The starting design is an antibody Fv modelled against cathepsin L.1, a cysteine protease, where it sits across a short helix and the surrounding loops.

Target: MSIRNKYRFLVAILFFDFLFSDGQCRYNPGNIGAKCTGYVDVNQGDEDALKEAVATIGPVSVAIDAFSPSFQFYDSGVYDEPECSSTFLTHGVLAVGYGTENGQDYWLVKNSWGLGWGENGYIRMSRNKSNQCGIATKASYPLV

Starting design: VH: EVKLQESGGGLVQPGGSLKLSCATSGFSHLYPGMYWVRQTPEKRLEWVAYISMYGSYKYYPDTVKGRFTISRDNAKNTLYLQMSRLKSEDTAMYYCARFDYGLHFQYWGQGTTVTVSS VL: DIVLTQSPSSLSASLGDTITITCHASQNIKDRLSWYQQKPGNIPKLLIYKSDFLATGVPSRFSGSGSGTGFTLTISSLQPEDIATYYCQQSKYIQQTFGGGTKLEIK

Co-folded model of the target and the binder:
């Protein structure tokens, strides 16, 4: 199965750029009648709830611990950093999908550091490894 | 605009100590970290210390580990290199450099010279 | 640590020439290689990153190529201001290493 089948939410990609600005509800698809009326917080630390949100809503704004040099030097594969914090969050990113590779569950995450970083601007982060790097700690999505 | 300026270099005897400073400004967003990189009289470039943005991670090559300590004070926008038990082979121009997300050094200071001789 | 070996160590060429400089890594570094120009008395200036991306403000007569262990910097239409020493740098790991440099002279 192609990983691209997990990326069919084109609106999510464009919305990703807005979410990295931080702050109040900023999602605006740019047309008459469309507006952001608020947001929904995913149950704190609940990776199954985050999976359901990504599957049904699409892209979810998340915060992660990205302080480790291993995140900055990430190249490819499923990122597994046992030393990152599930509670001290340093970087906002977008959870856009999920999957499994070689028995390891992962989140597909869009980072804001350009196409030259990671897997064409994406990182696959371990999933179902005790909320590693806090990906489900402060997850939210806009109400449209 | 990003600016870096080193200071604190000078002449020191073997076994001596010296503390370098790097004043930074224009850092308006997150970046992977800072390095001290030295250029020897033979014109070779060598990293000597790394520190992450908030100082949680510090790394050194074996040639200076235990003798050099990198630190930063983000409130003062200043990076430091404490050098101890200096040897003649530590003679070099010392640069501070910002390590950017593209995994390269776009921004370098002008350097400060350290000379270790008796 | 990853050793980077540059060739040649020095090079003399004429204005308008096209020249190449090579950098060999002691192990696979994928595309994690950058090139720097250092003119006499100056600090290093980034030319190329991620093997073949041109840094902002660098003339298009500079280009990079390669992956894995073998990398090349090409300078076409050589100009007087290209007199410098050129260094490669690998950034696959925190332990940053540099090539020994290639000194370019214009005859």
């Amino acid at each position: 199965m192609s990983i691209r089948n997990k990326y069919r939410f084109l609106v999510a990609i464009l919305f990703f750029d807005f979410l990295f600005s931080d702050g109040q509800c900023r999602y605006n698809p740019g047309n008459i009648g469309a507006k952001c009326t608020g947001y929904v917080d995913v149950n704190q630390g609940d990776e199954d709830a985050l999976k359901e949100a990504v599957a049904t809503i699409g892209p979810v704004s998340v915060a992660i611990d990205a302080f480790s040099p291993s995140f900055q030097f990430y190249d490819s594969g499923v990122y597994d950093e046992p030393e990152c914090s599930s509670t001290f969050l340093t970087h906002g990113v977008l959870a856009v999908g999920y999957g499994t590779e070689n028995g390891q569950d992962y989140w597909l995450v869009k980072n804001s550091w350009g196409l030259g970083w990671g897997e064409n601007g994406y990182i696959r982060m371990s999933r179902n490894k005790s909320n590693q790097c806090g990906i489900a700690t402060k997850a939210s999505y806009p109400l449209v | 605009e990003v600016k870096l300026q080193e200071s604190g270099g000078g002449l020191v005897q073997p076994g001596g100590s010296l503390k370098l400073s790097c004043a930074t400004s224009g850092f308006s967003h997150l970046y992977p970290g800072m390095y001290w990189v030295r250029q020897t009289p033979e014109k070779r470039l060598e990293w000597v210390a790394y520190i992450s943005m908030y100082g949680s991670y510090k790394y050194y090559p074996d040639t200076v580990k235990g003798r050099f300590t990198i630190s930063r004070d983000n409130a003062k926008n200043t990076l430091y290199l404490q050098m101890s038990r200096l040897k003649s082979e530590d003679t070099a121009m010392y640069y501070c450099a910002r390590f950017d997300y593209g995994l390269h050094f776009q921004y370098w200071g002008q350097g400060t010279t350290v000379t270790v001789s008796s | 640590d990853i050793v980077l070996t540059q060739s040649p160590s020095s090079l003399s060429a004429s204005l308008g020439d096209t020249i190449t400089i090579t950098c060999h890594a002691s192990q696979n570094i994928k595309d994690r290689l950058s090139w720097y120009q250092q003119k006499p008395g100056n600090i290093p200036k980034l030319l190329i990153y991620k093997s073949d991306f041109l840094a902002t403000g660098v003339p298009s007569r500079f280009s990079g190529s390669g992956s894995g262990t073998g990398f090349t910097l090409t300078i076409s239409s050589l100009q007087p201001e290209d007199i410098a020493t050129y260094y490669c740098q690998q950034s696959k790991y925190i332990q940053q290493t540099f090539g020994g440099g290639t000194k370019l002279e214009i005859k």

Binder residues are marked HC (heavy chain) or LC (light chain), unmarked residues belong to the target, and numbering is sequential along each chain. Every structure and outcome here comes from computation, and none has been measured.

HC Y50, Y54 and Y57 cover the stretch from F67 to P69. On the helix, HC P32 meets Q72, while HC F99 and LC I94 rest against F73. HC Y101 lies on W113, LC K50 touches G116, and LC K30 and R32 form salt bridges with D75. This design is the current lead, to be replaced whenever a candidate outperforms it.

The first candidate, containing HC L103N and LC K30R, is predicted to bind more tightly. The arginine keeps the salt bridge to D75 and trades a hydrogen bond to S76 for one to the D75 backbone. HC N103 only grazes the target, as the leucine did. Either mutation could be responsible, and both pass into the new lead.

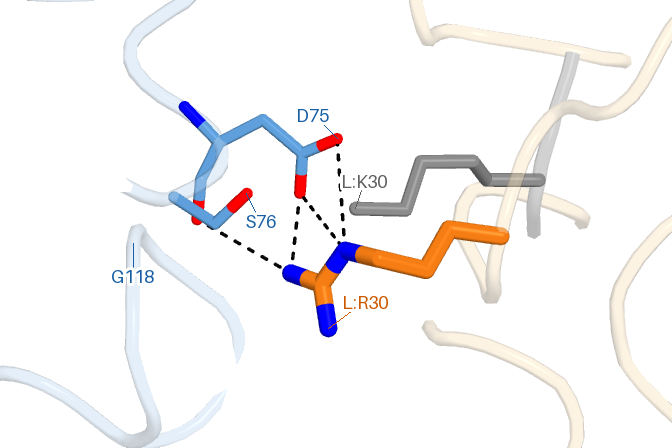
LC K30R near D75, S76 and G118, with the old side chain in gray, the new one in orange and target residues in blue. These views use one predicted model apiece and draw its polar contacts as dashes; the discussion ignores those that don't recur across predictions.

With HC P32N and LC Q96S, the complex is expected to be about as stable as before. HC position 32 brushes Q72 either way, and the serine gives up only a faint contact with F73. Neither site appears to contribute much, and the lead stays.

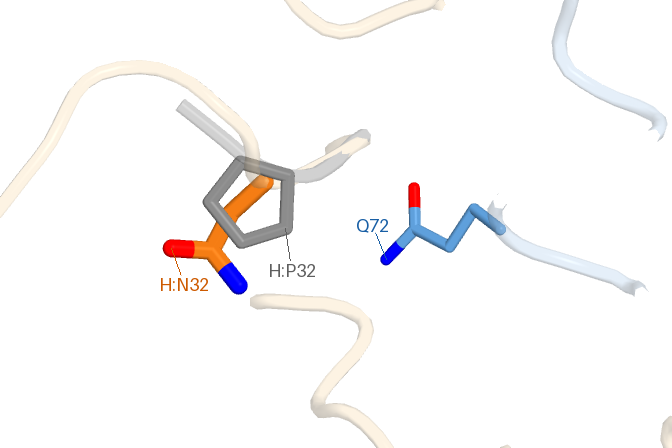
HC P32N beside Q72.

Combining LC R32K, Y93G and I94P seems to hurt predicted binding. Lysine preserves the salt bridge to D75 but loses the arginine's hydrogen bonds to the backbones of D75 and G118. The other positions meet F73 much as before. Charge alone may be insufficient here, since arginine's broad tip can donate hydrogen bonds in several directions.

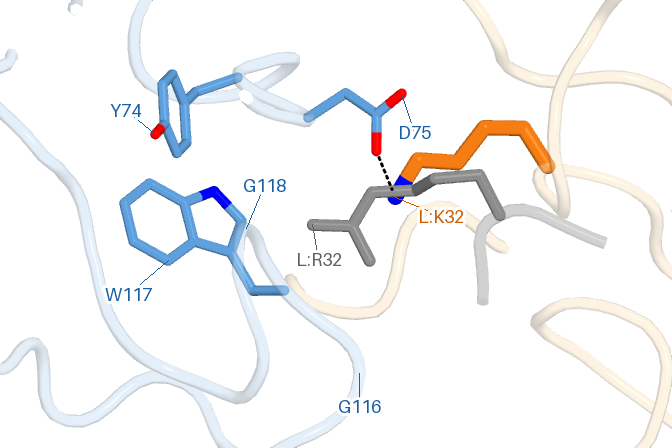
LC R32K among Y74, D75, G116, W117 and G118.

The sequence containing HC Y101V and LC R32Y binds more loosely in the model, and its pose shifts. The valine still packs against W113. The tyrosine reaches D75 but makes neither the salt bridge nor the backbone hydrogen bonds, which is the likelier source of trouble.

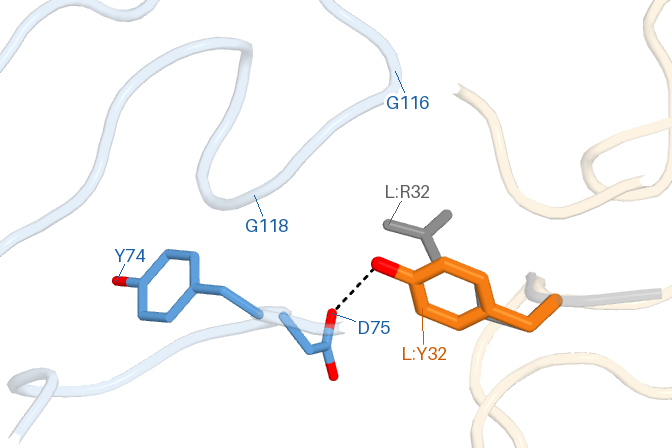
LC R32Y near D75, G116 and G118, with the old binder laid onto the new pose.

If the binder acquires HC S52D and LC I94V, the predicted complex is less stable. The valine stays on F73, and the aspartate skims F67 where serine skimmed P69. Elsewhere, LC Y49 and K50 come away from G116 while HC CDR3 gains other contacts, so no single cause stands out.

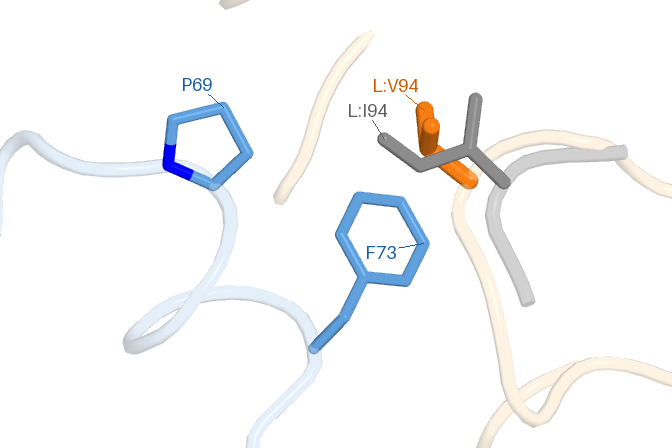
LC I94V beside P69 and F73.

Introducing HC Y54R with LC R32A, I94L and Q96S hurts predicted binding badly. The model cannot place this candidate reliably. It removes both an aromatic ring from F67 and the arginine from D75, but the damage cannot be pinned on one mutation.

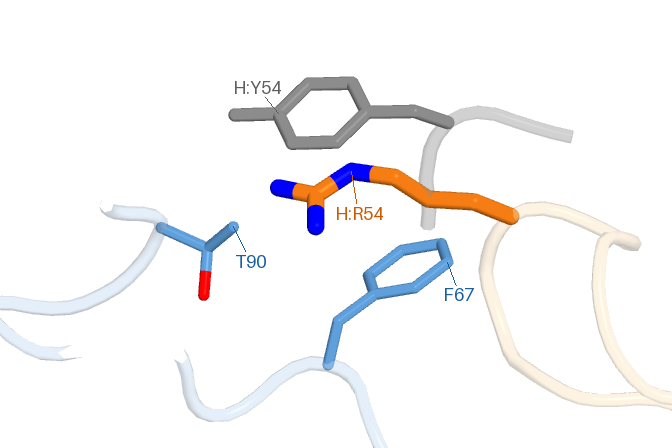
HC Y54R with F67 and T90.

A candidate carrying HC Y101I and LC K50S is predicted to bind about as tightly as the current lead, which stays. Isoleucine takes over the packing on W113. Serine loses the lysine's hydrogen bonds to N120 and the L115 backbone, suggesting that these are less important than they look.

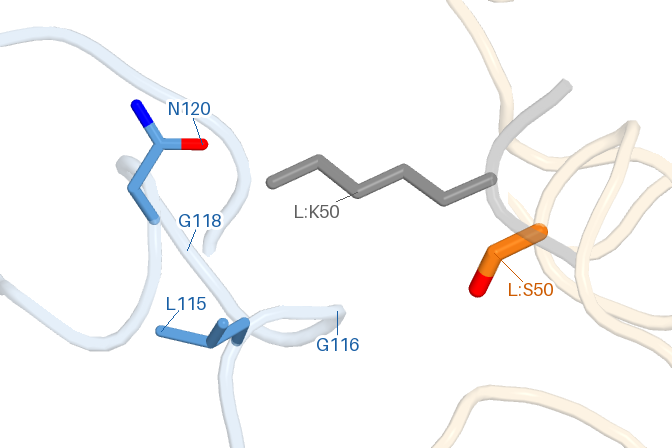
LC K50S near L115, G116, G118 and N120.

With HC L30V, HC F99Y and LC I94G, the complex is expected to be far less stable, and no trustworthy pose emerges. In the lead, HC L30 has no steady contact, while the other two positions pack against F73. Adding a hydroxyl on one side of that ring and removing a side chain on the other may spoil a hydrophobic fit.

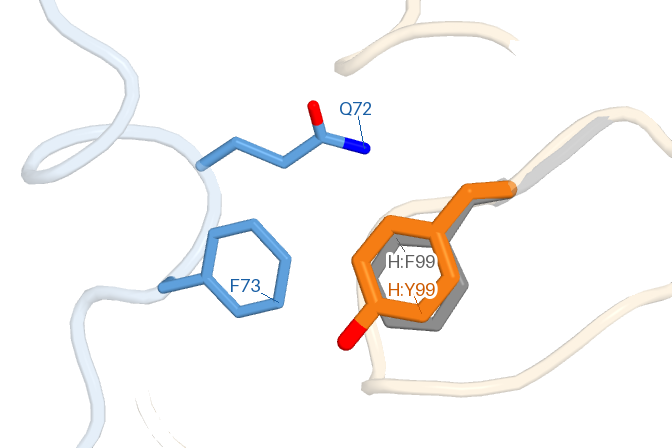
HC F99Y near Q72 and F73, with the variant laid onto the earlier design's pose.

The HC S56N, HC Y101D and LC I94V changes seem to hurt in the model. The new residues keep their respective partners, F67, W113 and F73, so the contacts explain little. One possibility is that a charged aspartate sits poorly against the tryptophan.

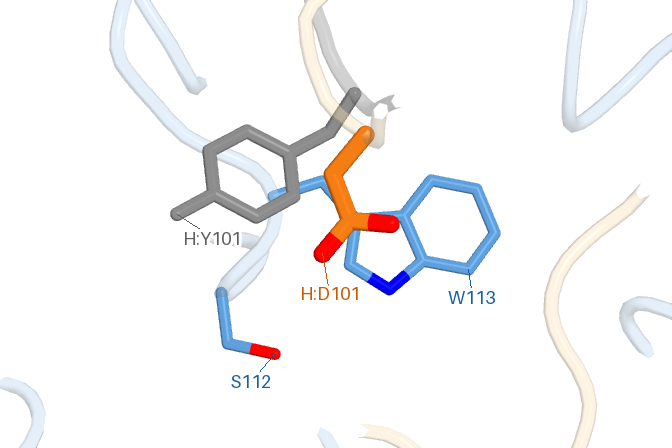
HC Y101D near S112 and W113, with the old binder laid onto the new pose.

The sequence containing HC G33Y and Y35N plus LC D31E and I94L is predicted to bind more loosely. HC Y33 packs on Q72 and LC L94 reaches P69 as well as F73, but HC N35 loses a light touch on F73. LC E31 still holds a negative charge near D75, and LC R30 loses its backbone hydrogen bond there. The added packing does not translate into a gain.

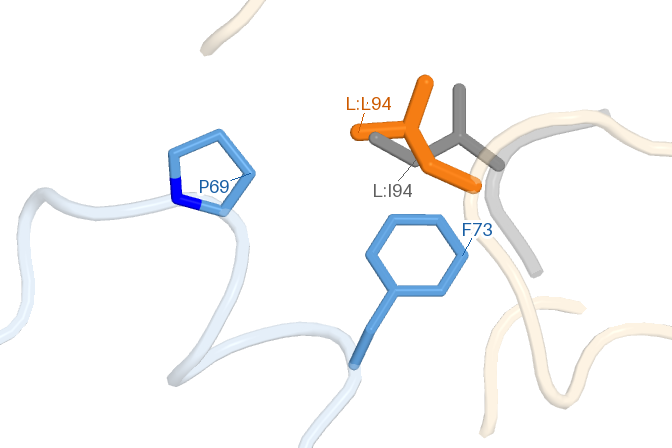
LC I94L beside P69 and F73.

Given HC Y50D with LC R32K and Y93N, the modelled complex is much less stable, and its pose is uncertain. HC Y50 packs against F73 in the lead, a job that suits a small, charged aspartate poorly. That may compound the loss of the LC arginine's backbone hydrogen bonds.

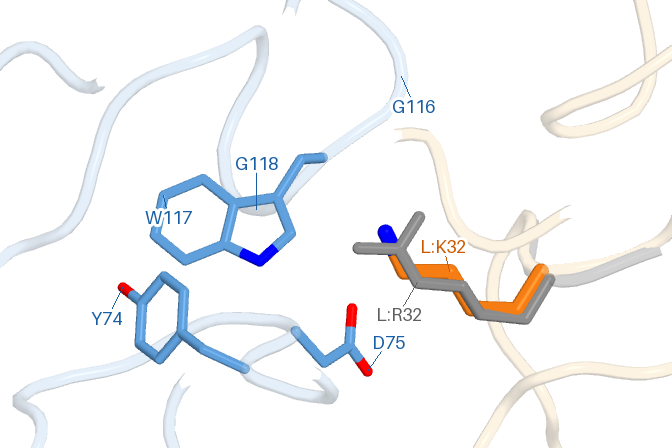
LC R32K with Y74, D75, G116, W117 and G118.

Together, HC L30I, F99L and N103I appear to hurt predicted binding. HC I30 stays clear of the target, and HC L99 keeps F73 but lets go of Q72. HC I103 packs on G116 and W117, while LC Y49 and F53 lose their hold on that same loop. The isoleucine may be displacing useful contacts.

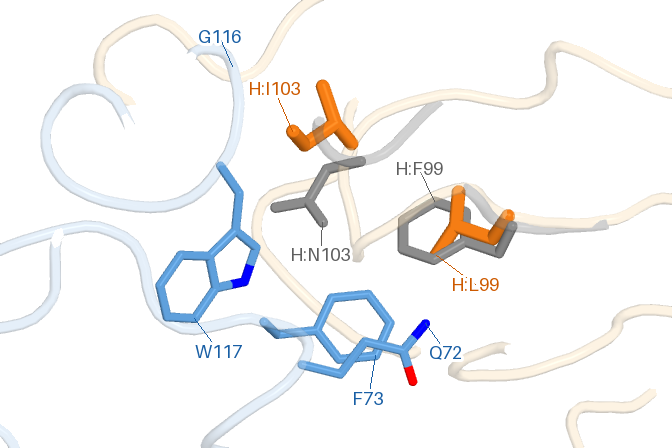
HC F99L and N103I near Q72, F73, G116 and W117, with the old binder laid onto the new pose.

A candidate with HC G102L, LC R32F and LC I94M is expected to bind more loosely. Without a dependable pose, only the lead offers clues. Phenylalanine cannot form the salt bridge to D75, and leucine might crowd W113, G116 and W117, which the glycine just brushes.

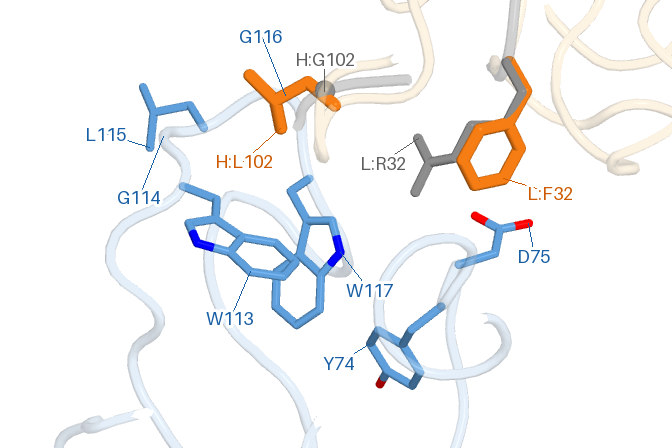
LC R32F and HC G102L near D75, W113, G116 and W117, with the variant laid onto the earlier design's pose.

With HC F99L, HC Y101G and LC I94P, the predicted complex is more stable, and this becomes the current lead. Leucine and proline both pack on F73, while glycine largely withdraws from W113. HC Y50 and N103 gain hydrogen bonds to Q72, and HC Y59 reaches P69. Smaller side chains may let the binder settle onto the helix. HC F99L and LC I94P each appeared in a weaker candidate earlier, so their effects may depend on the accompanying mutations.

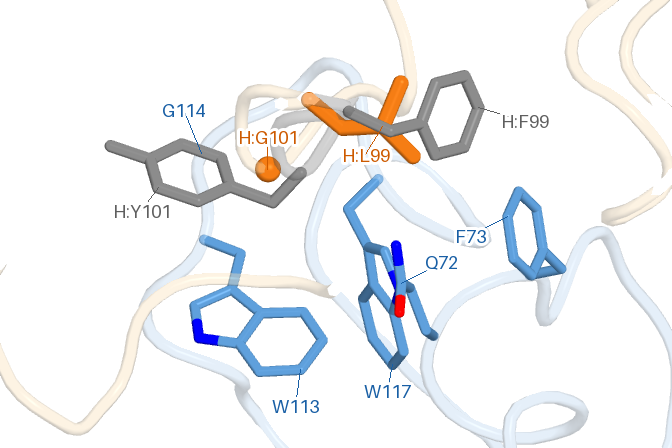
HC F99L and Y101G near Q72, F73, W113 and W117.

The combination of HC S28T, H29F and Y54G with LC D31R seems to help predicted binding, and it is carried forward as the new lead. Neither HC position 28 nor 29 makes steady contact. As the HC Y54 ring disappears, HC M53 moves onto F67. LC R31 has no steady partner, but the mutation removes a negative charge near D75. Repacking and reduced repulsion are both plausible explanations.

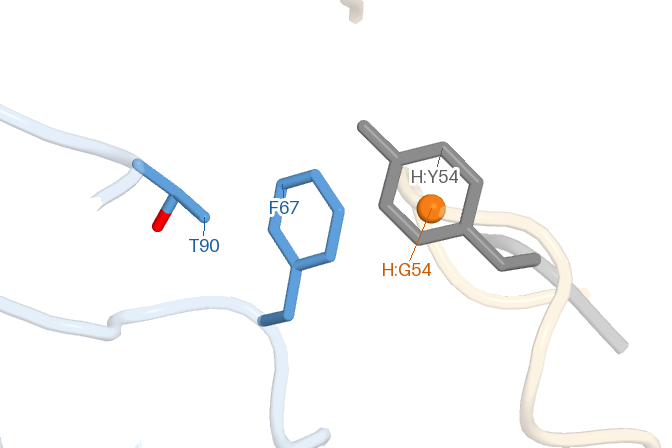
HC Y54G with F67 and T90.

The sequence containing HC G33S with LC I29V and Y93G binds about as tightly in the model, so the lead stands. The serine loses the glycine's backbone hydrogen bond to Q72, though HC L99 now packs there. LC position 29 stays off the target, and LC position 93 only skims F73, which may explain why its ring seems dispensable.

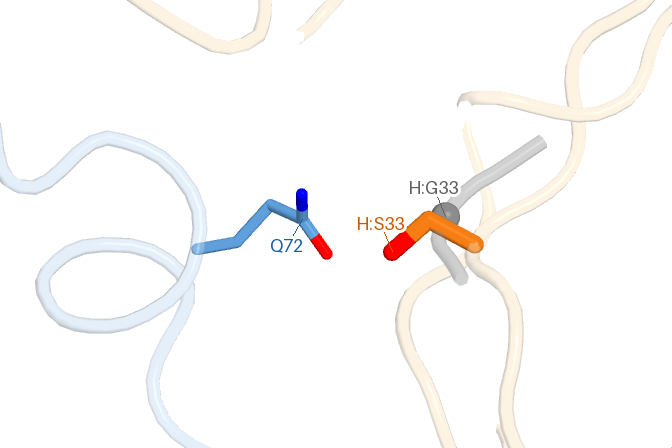
HC G33S beside Q72.

If the binder acquires HC P32H with LC K50L, K92V and Y93I, the complex is predicted to be far less stable, with no reliable pose. Valine removes the salt bridge from LC K92 to D75, and leucine cannot supply the hydrogen bonds of LC K50. Since serine was tolerated at LC position 50, those bonds alone probably do not explain the drop.

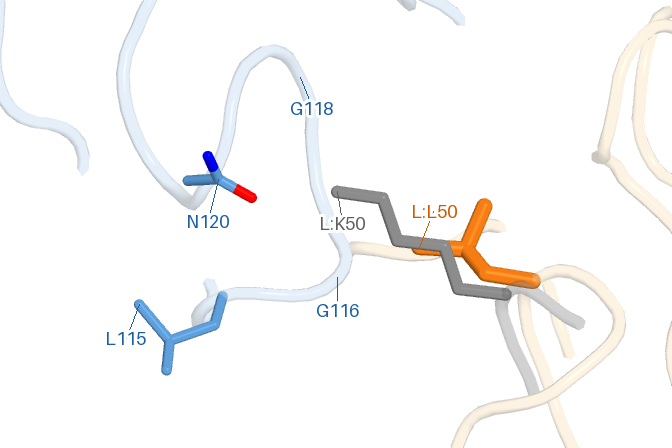
LC K50L with L115, G116, G118 and N120.

The best design overall therefore carries HC S28T, H29F, Y54G, F99L, Y101G and L103N, along with LC K30R, D31R and I94P. It is predicted to bind far better than the starting design, with moderate confidence in the modelled interface.

Final design: VH: EVKLQESGGGLVQPGGSLKLSCATSGFTFLYPGMYWVRQTPEKRLEWVAYISMGGSYKYYPDTVKGRFTISRDNAKNTLYLQMSRLKSEDTAMYYCARLDGGNHFQYWGQGTTVTVSS VL: DIVLTQSPSSLSASLGDTITITCHASQNIRRRLSWYQQKPGNIPKLLIYKSDFLATGVPSRFSGSGSGTGFTLTISSLQPEDIATYYCQQSKYPQQTFGGGTKLEIK

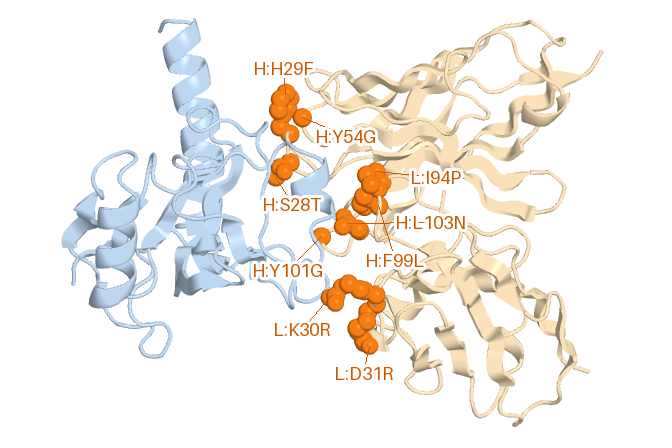
The whole final complex, with the target in pale blue, the binder in pale orange and the side chains that differ from the start as orange spheres.

For this target, the predictions favor positive charge around D75, supplied by LC R30, R32 and K92, with no acidic residue at LC position 31. Arginine looks especially valuable at LC position 32, where it also reaches the backbone of G116 and G118. Every candidate replacing it fares worse, although none changes it alone.

They also favor hydrophobic packing around F73, from HC Y50, HC L99 and LC P94, with hydrogen bonds to Q72 from HC N103 and the HC G33 backbone. HC L30 and M53 cover F67, HC Y57 and Y59 cover P69, and LC Y49, K50 and F53 line the loop at L115 and G116. Large rings appear unnecessary at HC positions 54 and 101. The changes to be wary of, all seen only in combinations, are acidic residues against F73 or W113, a hydroxyl at HC position 99, and bulky hydrophobic side chains at HC positions 102 and 103.